# An antibody Fv against the HPr protein of Massilicoli timonensis

The binder, an antibody Fv, covered a surface made of several β-strands, an acidic loop between two of them, and a short helical stretch with the loop that follows it. This surface belongs to the target, an HPr family phosphocarrier protein from Massilicoli timonensis. All structures and changes in binding described here were predicted, not measured.

Target sequence: MKKLYHRIKDPLGLHARPAAKLAELARSYACRITIHSEDRSAVATRIVDVIELGIRHGEQICIIVNGEQEETACQALIDFCQKYL

Starting Fv: VH: QVQLVQSGGGVVQPRRSLRLSCAASGFTFSKSSSHWVRQAPGKGLEWVAVIDDVGGDTYYADSVKGRFTVSRDNSKNTLYLQMNSLRAEDTSVYYCARRTYTFIIPDGHLKLSETWGQGTLVTVSS VL: QPVLTQPPSASGSPGQRVTISCSGSSSNLEFSKVNWYQQLPGTAPKLLIYSNNNRASGVPDRFSGSKSGTSASLAISGLQSEDEAVYYCAAWVFNESFSWVFGGGTKLTVL

In silico complex, binder last:
């Protein structure tokens, strides 16, 4: 199990466009990937559930990666968050 | 409206087990998280455990990890806390609490709805 | 010891404004959202404020919350006798373990 933390820089938060890109990335790994804000979470491949987390600019999130490819997926998600979120 | 009705408390000897129940009425547990919070007599609130509805992930306070298990049965709308290897310091009123976040369109903000059970006393005494 | 620090007591007269502080650290409160709870004697806690400054449904607007860095505050204006209760701050912490952390509570006395 790997965890990463990220503070949202996108002025519109974790909205539909980055949520769709995140889902696409998450589907390419054999891992369970979940996005956490407080005690709420969503599976990263479920775009509507991710949007409905209501994550805004400046908020900190945790992404949990658990599975066979967790090391590689975690690094890709770190790079994704820095580039797109 | 949601109501949470608790049961299963009582007096128990150390190292024994007890299961607490928290029955919800008026809706399903879908899209929520359910918590156990305890309060020792004359003391403050201490968070115990959570189960979330997305993946069924569970988290525990360090003081109960390995001894307590949170679970739920969605067909009965009931939350459980299995308490094993009970100690005197587990003596508390145990509350269940249910948290629901509603995503509000078009504003995109979250509204929190939170309901607590009435509490049930667990006394661990020889 | 609780990770979030509150004064053990506070007091005020009817009609006055009272504030209750909640102090944390960069590892627990700086990046977390703070909730506030009211607990009347012999009852379950009731949510007053969530996400730092949002009032829960049915909570009068004389209750307000704020957060700056590692400190949070609950303000009660127009103090009433029914506000006499214990008040708790709480935050979800993402350290090495996920946990809700409660402050030690502040007993508010009116008059």

Numbering is sequential along each chain, not by an antibody scheme. Binder residues carry VH or VL, and residues without a prefix are the target's. Each mutant was built on and compared with the template, the best design up to that point.

## The CDR1 loops and the acidic loop

VH K31R with VL F31Y left predicted affinity about the same, and the starting design remained the template. In CDR-H1, arginine kept the salt bridge that lysine had made to Asp49, as expected of another long, positive side chain. In CDR-L1, phenylalanine had rested against Arg7 and Gln60, whereas tyrosine kept only Arg7. VH Arg99 also lost its packing against Asp39.

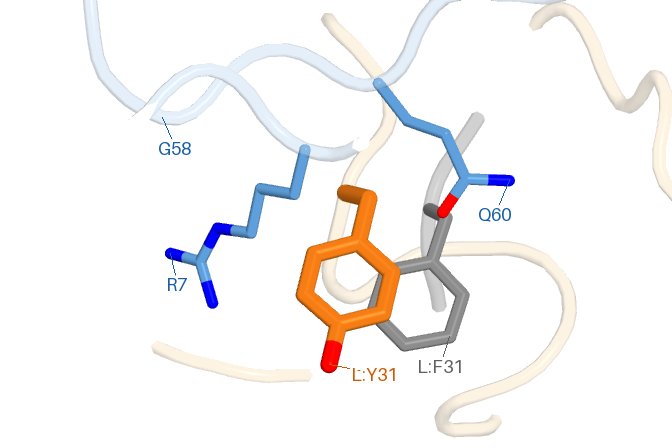
VL F31Y, with the old side chain in gray, the new one in orange, and target Arg7, Gly58 and Gln60 in blue. Dashes in these pictures mark polar contacts in a single prediction; the discussion ignores those that don't recur across predictions.

VH H35E/H109K was predicted to bind far worse. VH His35 in CDR-H1 had lain against Asp39 and hydrogen-bonded to it, while VH His109 in CDR-H3 only grazed Arg56. The mutant could not be placed reliably on the target. Repulsion between the new glutamate and Asp39 is the likelier cause, though neither mutation was tested alone.

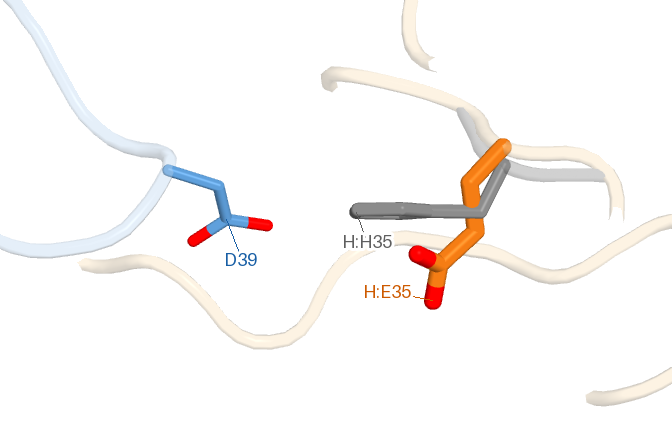
VH H35E laid onto the template's pose, beside target Asp39.

VH V54L with VL F31Q produced no clear predicted change and was not kept. Valine in CDR-H2 had only brushed Ser41, and leucine found no lasting partner. The glutamine in CDR-L1 stayed against Gln60 but gave up Arg7. Together with the first mutant, this suggested that VL position 31 could spare either of its contacts.

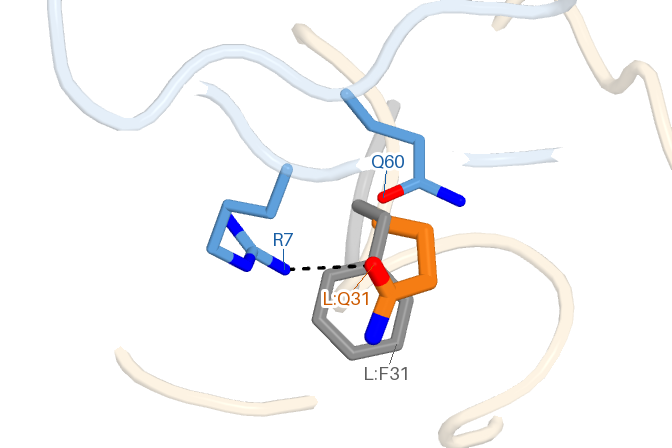
VL F31Q with target Arg7 and Gln60.

## The CDR3 loops and their neighbors

VH R99N/Y101F/L110F with VL F98Y gave a large predicted loss, and no dependable pose emerged. In the template's CDR-H3, VH Arg99 formed a salt bridge with Asp39, VH Tyr101 hydrogen-bonded to it while leaning on Arg40, and VH Leu110 lay against Arg40, Leu53 and Gly54. VL Phe98 in CDR-L3 covered Cys62 and Ile64. Asparagine lacks arginine's charge and phenylalanine lacks tyrosine's hydroxyl, so Asp39 was probably left short of polar partners. The other two mutations may have added to the loss.

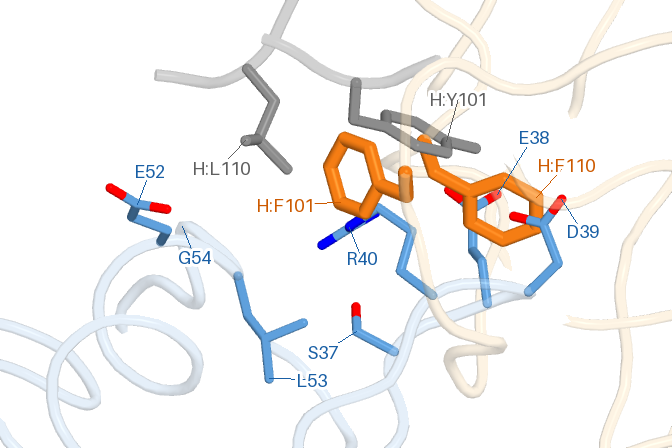
VH Y101F/L110F laid onto the template's pose, near target Asp39, Arg40, Leu53 and Gly54.

With VH S33E/D57E/Y59L and VL F94L, predicted affinity fell sharply. VH Ser33 in CDR-H1 had hydrogen-bonded to Asp39, and VL Phe94 in CDR-L3 had met Tyr5. In CDR-H2, VH Asp57 had formed a salt bridge with Arg32, and VH Tyr59 had skimmed His36 and Ile64. The mutant's position was too uncertain to read new contacts. A longer, negative side chain beside Asp39 is a plausible cause, but it was one mutation of four.

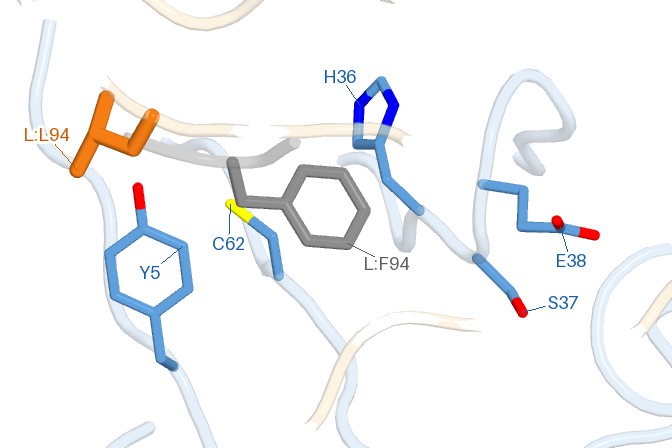
VL F94L laid onto the template's pose, near target Tyr5, His36 and Cys62.

VH Y101D with VL F94Y scored far below the template and yielded no trustworthy model of the complex. Aspartate removed the CDR-H3 ring that had lain on Arg40, and it put a negative charge where Asp39 had found a hydrogen bond. That seems more disruptive than adding a hydroxyl to the CDR-L3 ring beside Tyr5, although the effects were not separated.

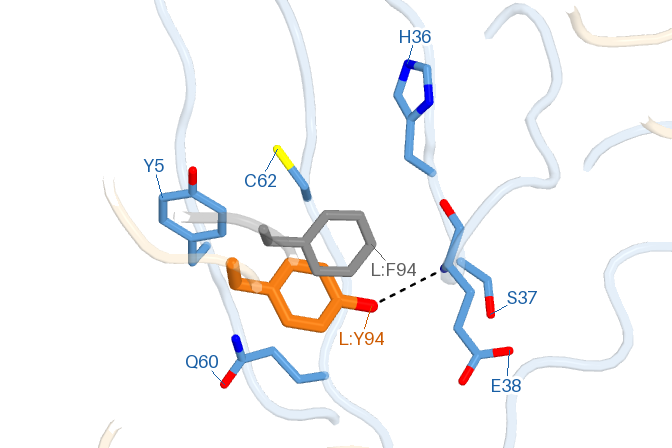
VL F94Y with target Tyr5, His36, Gln60 and Cys62.

VH V54Q/R99N/F103K with VL F31H was predicted to bind much worse, and its placement was unresolved. VH Phe103 in CDR-H3 had covered Ile51, Glu52 and Gly54 at the end of the helix, where a flexible, charged lysine may be a poor substitute for a ring. The mutant also removed VH Arg99, the salt-bridge partner of Asp39. VH position 54 and VL position 31 had tolerated other side chains, which made the CDR-H3 mutations the stronger suspects.

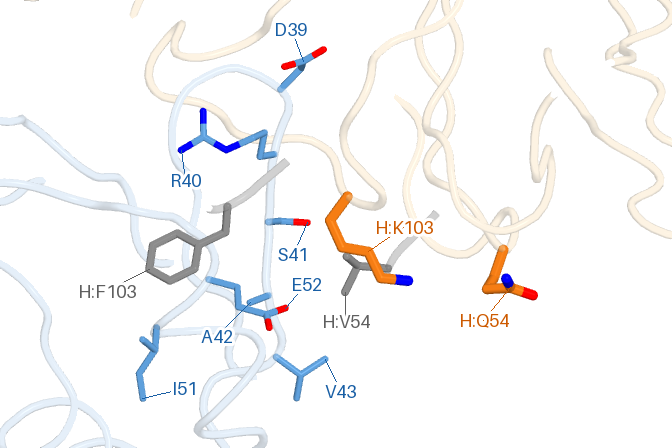
VH V54Q/F103K laid onto the template's pose, near target Ser41, Ala42, Ile51 and Glu52.

## The strands under VL and CDR-H2

VL K33S/N54Q/A56P/S99R scored about level with the template and was not carried forward. VL Lys33 in CDR-L1 had touched Glu38 and formed a salt bridge with Glu59, but it also sat near the positive Arg40. Serine hydrogen-bonded to Glu38 instead, so the lost attraction may have been offset by the new bond and the relief of repulsion. VL positions 54 and 56 in CDR-L2 and 99 in CDR-L3 made no persistent contact before or after.

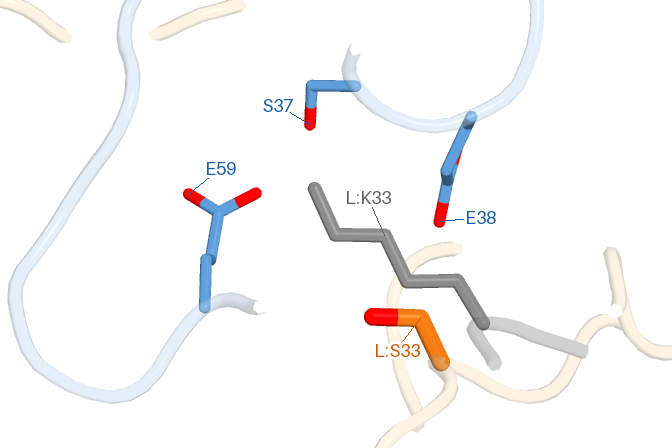
VL K33S with target Ser37, Glu38 and Glu59.

VH V54G with VL F98Q was predicted to bind better and became the template. Glycine gave up valine's marginal contact with Ser41. Glutamine traded the ring's packing against Cys62 and Ile64 for glancing contacts with Lys3, Tyr5 and Cys62, and VL Trp92 lost its hydrogen bond to the Glu38 backbone. These contacts do not explain the gain. Glycine may have eased the CDR-H2 backbone, or a polar side chain may have suited CDR-L3 better.

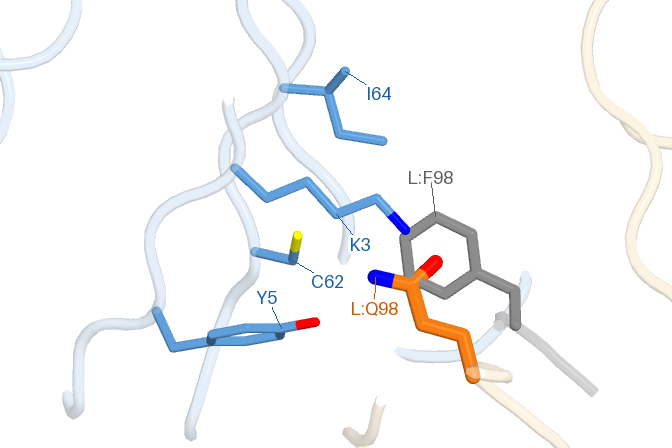
VL F98Q with target Lys3, Tyr5, Cys62 and Ile64.

With VH K31R/G55V/D57T and VL F31Y, predicted affinity rose, and all four mutations joined the template. In CDR-H2, VH Gly55 had made no stable contact, whereas valine reached Thr34, Ser41 and Ala42. VH Asp57 by now lay against His36, and threonine did likewise. VH Arg31 exchanged the Asp49 salt bridge for a hydrogen bond to the Ser41 backbone, and VL Tyr31 added a hydrogen bond to its packing with Arg7.

Elsewhere, VH Tyr101 regained its bond to Asp39, and VH Leu110 settled back onto Leu53 and Gly54. Packing was lost between VH Arg99 and Asp39, VL Lys33 and Glu38, and VL Phe94 and Cys62. Since the two mutations at position 31 had been neutral on the starting design, the gain may have come from fitting small branched side chains against the strands, but no mutant isolated that pair.

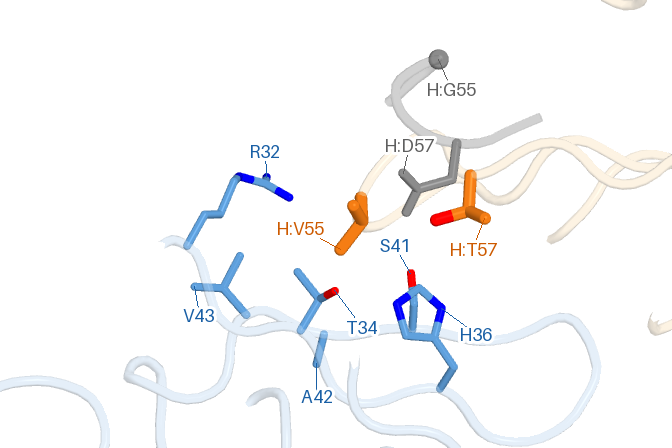
VH G55V/D57T with target Arg32, Thr34, His36, Ser41 and Ala42.

## The helix end and the acidic loop

VH F103Y with VL F94H brought a predicted loss. Tyrosine did not hold the contacts of VH Phe103 with Ile51, Glu52 and Gly54, and histidine lost the contact that VL Phe94 now made with Gln60. The Fv shifted, and VH Leu110 came away from Leu53 and Gly54. Both rings had become more polar, and the cost of burying a polar group at either site could account for the result.

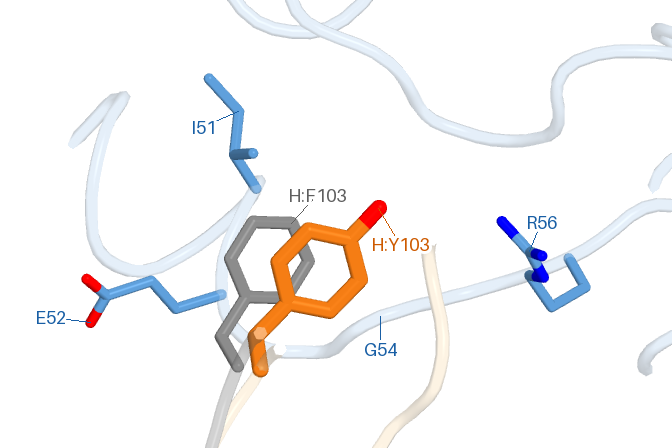
VH F103Y with target Ile51, Glu52, Gly54 and Arg56.

VH S33D/Y59I/F103L with VL F94Y scored far below the template. Aspartate replaced serine's hydrogen bond with a like charge next to Asp39, which also lost its salt bridge to VH Arg99 and its hydrogen bond to VH Tyr101. Isoleucine touched Asp39 but lacked the bond that VH Tyr59 had been making to His36. Leucine kept only Ile51 of the patch under VH Phe103, while VL Tyr94 stayed on Gln60 and added a bond to its backbone. Disruption around Asp39 probably weighed most, with thinner coverage of the helix perhaps contributing.

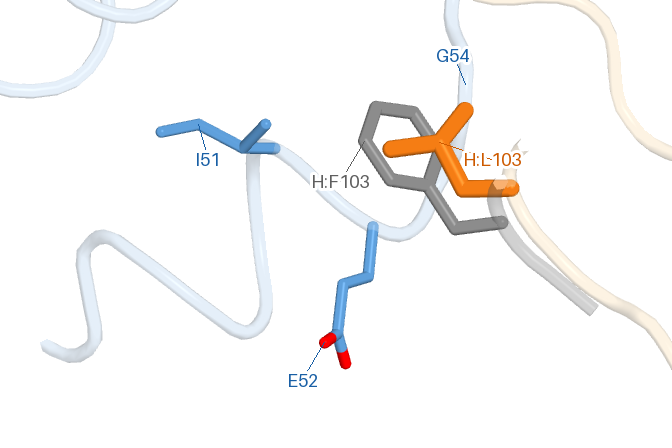
VH F103L with target Ile51, Glu52 and Gly54.

For VH S33I with VL W100K, predicted affinity fell. Isoleucine lay against Asp39 and Arg40 but could not supply serine's hydrogen bond. In CDR-L3, tryptophan had rested on Glu38, and lysine found no regular partner despite its complementary charge, although VL Lys33 regained contact with Glu38. The missing hydroxyl, the missing ring or both could be responsible.

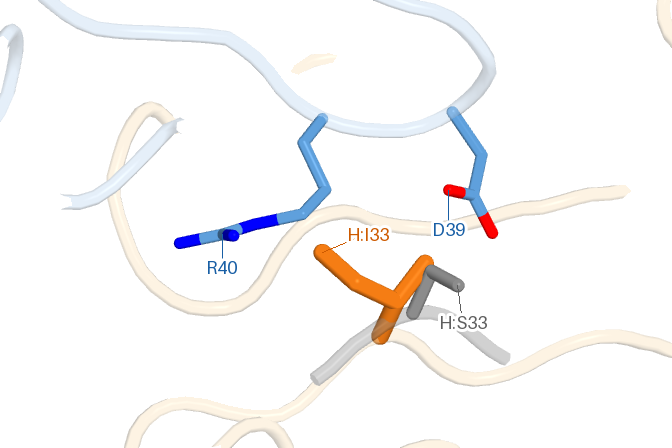
VH S33I with target Asp39 and Arg40.

VH L110Y with VL W92F was predicted to bind worse. Tyrosine kept leucine's contact with Arg40 but lost Leu53 and Gly54. In CDR-L3, tryptophan had spanned Glu38 and Asp39, and the smaller phenylalanine reached only Glu38. VH His109 gained contact with Arg56, VL Phe94 met Ile61, and VL Gln98 hydrogen-bonded to Lys3. These additions apparently did not repay the poorer fit at the helix end and acidic loop.

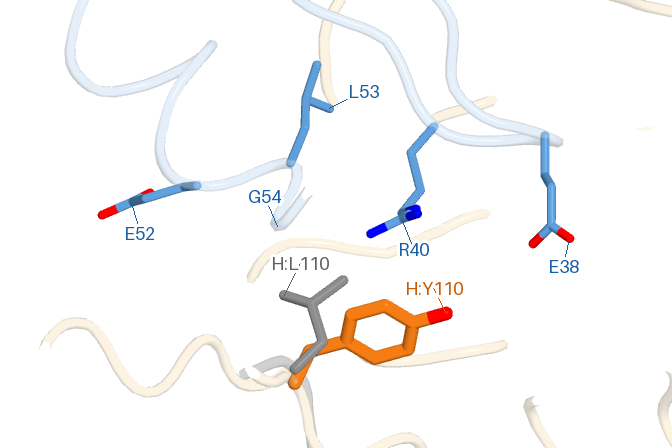
VH L110Y with target Arg40, Leu53 and Gly54.

VH L112Y with VL L29I gave a predicted gain and became the template. Neither leucine had made a sustained contact with the target. The new tyrosine in CDR-H3 just reached Glu38 and Arg40, and the isoleucine in CDR-L1 still had no steady partner. Nearby, the VL Tyr31 backbone gained a hydrogen bond with the Gln60 backbone, and the VL Lys33 backbone gained one to Glu38. The benefit may therefore have been indirect, through the positioning of CDR-L1, and it cannot be assigned to either mutation alone.

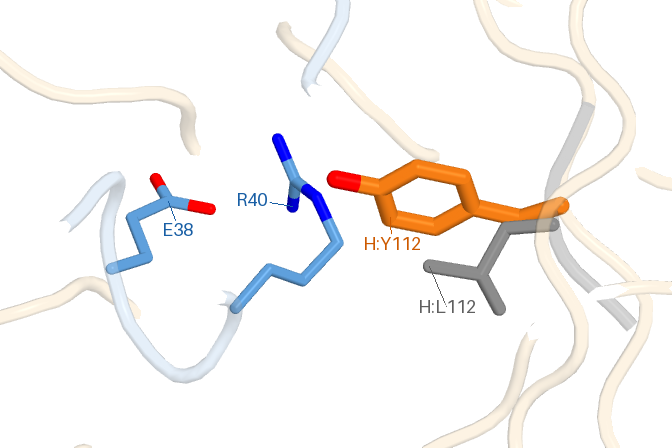
VH L112Y with target Glu38 and Arg40.

## The whole interface

This last template was the best design overall, carrying VH K31R/V54G/G55V/D57T/L112Y and VL L29I/F31Y/F98Q. It was predicted to bind far better than the starting Fv, and its interface was modelled with confidence.

Final Fv: VH: QVQLVQSGGGVVQPRRSLRLSCAASGFTFSRSSSHWVRQAPGKGLEWVAVIDDGVGTTYYADSVKGRFTVSRDNSKNTLYLQMNSLRAEDTSVYYCARRTYTFIIPDGHLKYSETWGQGTLVTVSS VL: QPVLTQPPSASGSPGQRVTISCSGSSSNIEYSKVNWYQQLPGTAPKLLIYSNNNRASGVPDRFSGSKSGTSASLAISGLQSEDEAVYYCAAWVFNESQSWVFGGGTKLTVL

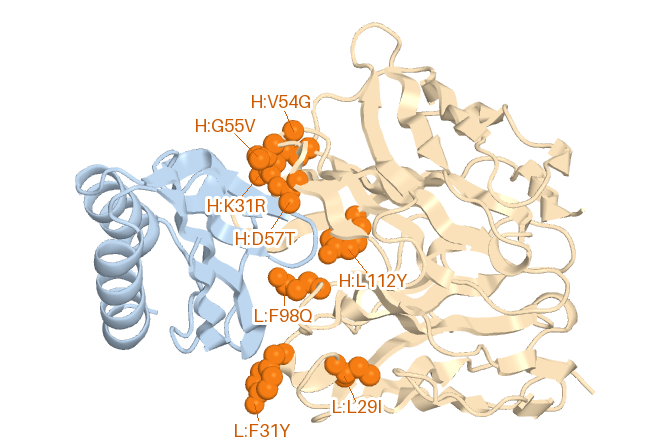
The final complex, with the target in pale blue, the binder in pale orange, and side chains that differ from the start as orange spheres.

The predictions favored, above all, hydrogen-bond donors around Asp39: a small hydroxyl at VH Ser33, together with VH His35 and VH Tyr101. Every mutant with an acid at one of these positions showed a large predicted loss. So did both that removed VH Arg99, although its salt bridge was absent from the final model. The broad rings of VL Trp92 and VL Trp100 covered the same acidic loop. Nonpolar side chains were favored at VH Phe103 and VH Leu110 on the helix end, and at VL Phe94 beside Gln60.

The strands allowed more variation. The best design met Ser41, Ala42 and His36 with the small branched VH Val55 and VH Thr57, Arg7 and Gln60 with the aromatic, hydrogen-bonding VL Tyr31, and Tyr5 with the polar VL Gln98. Because mutations always came in groups, these preferences remain inferences. On that footing, the predictions favored refining the strand contacts and the residues that support the loops, while avoiding negative charge or lost donors beside Asp39, smaller replacements for the tryptophans, and polar side chains over the helix end.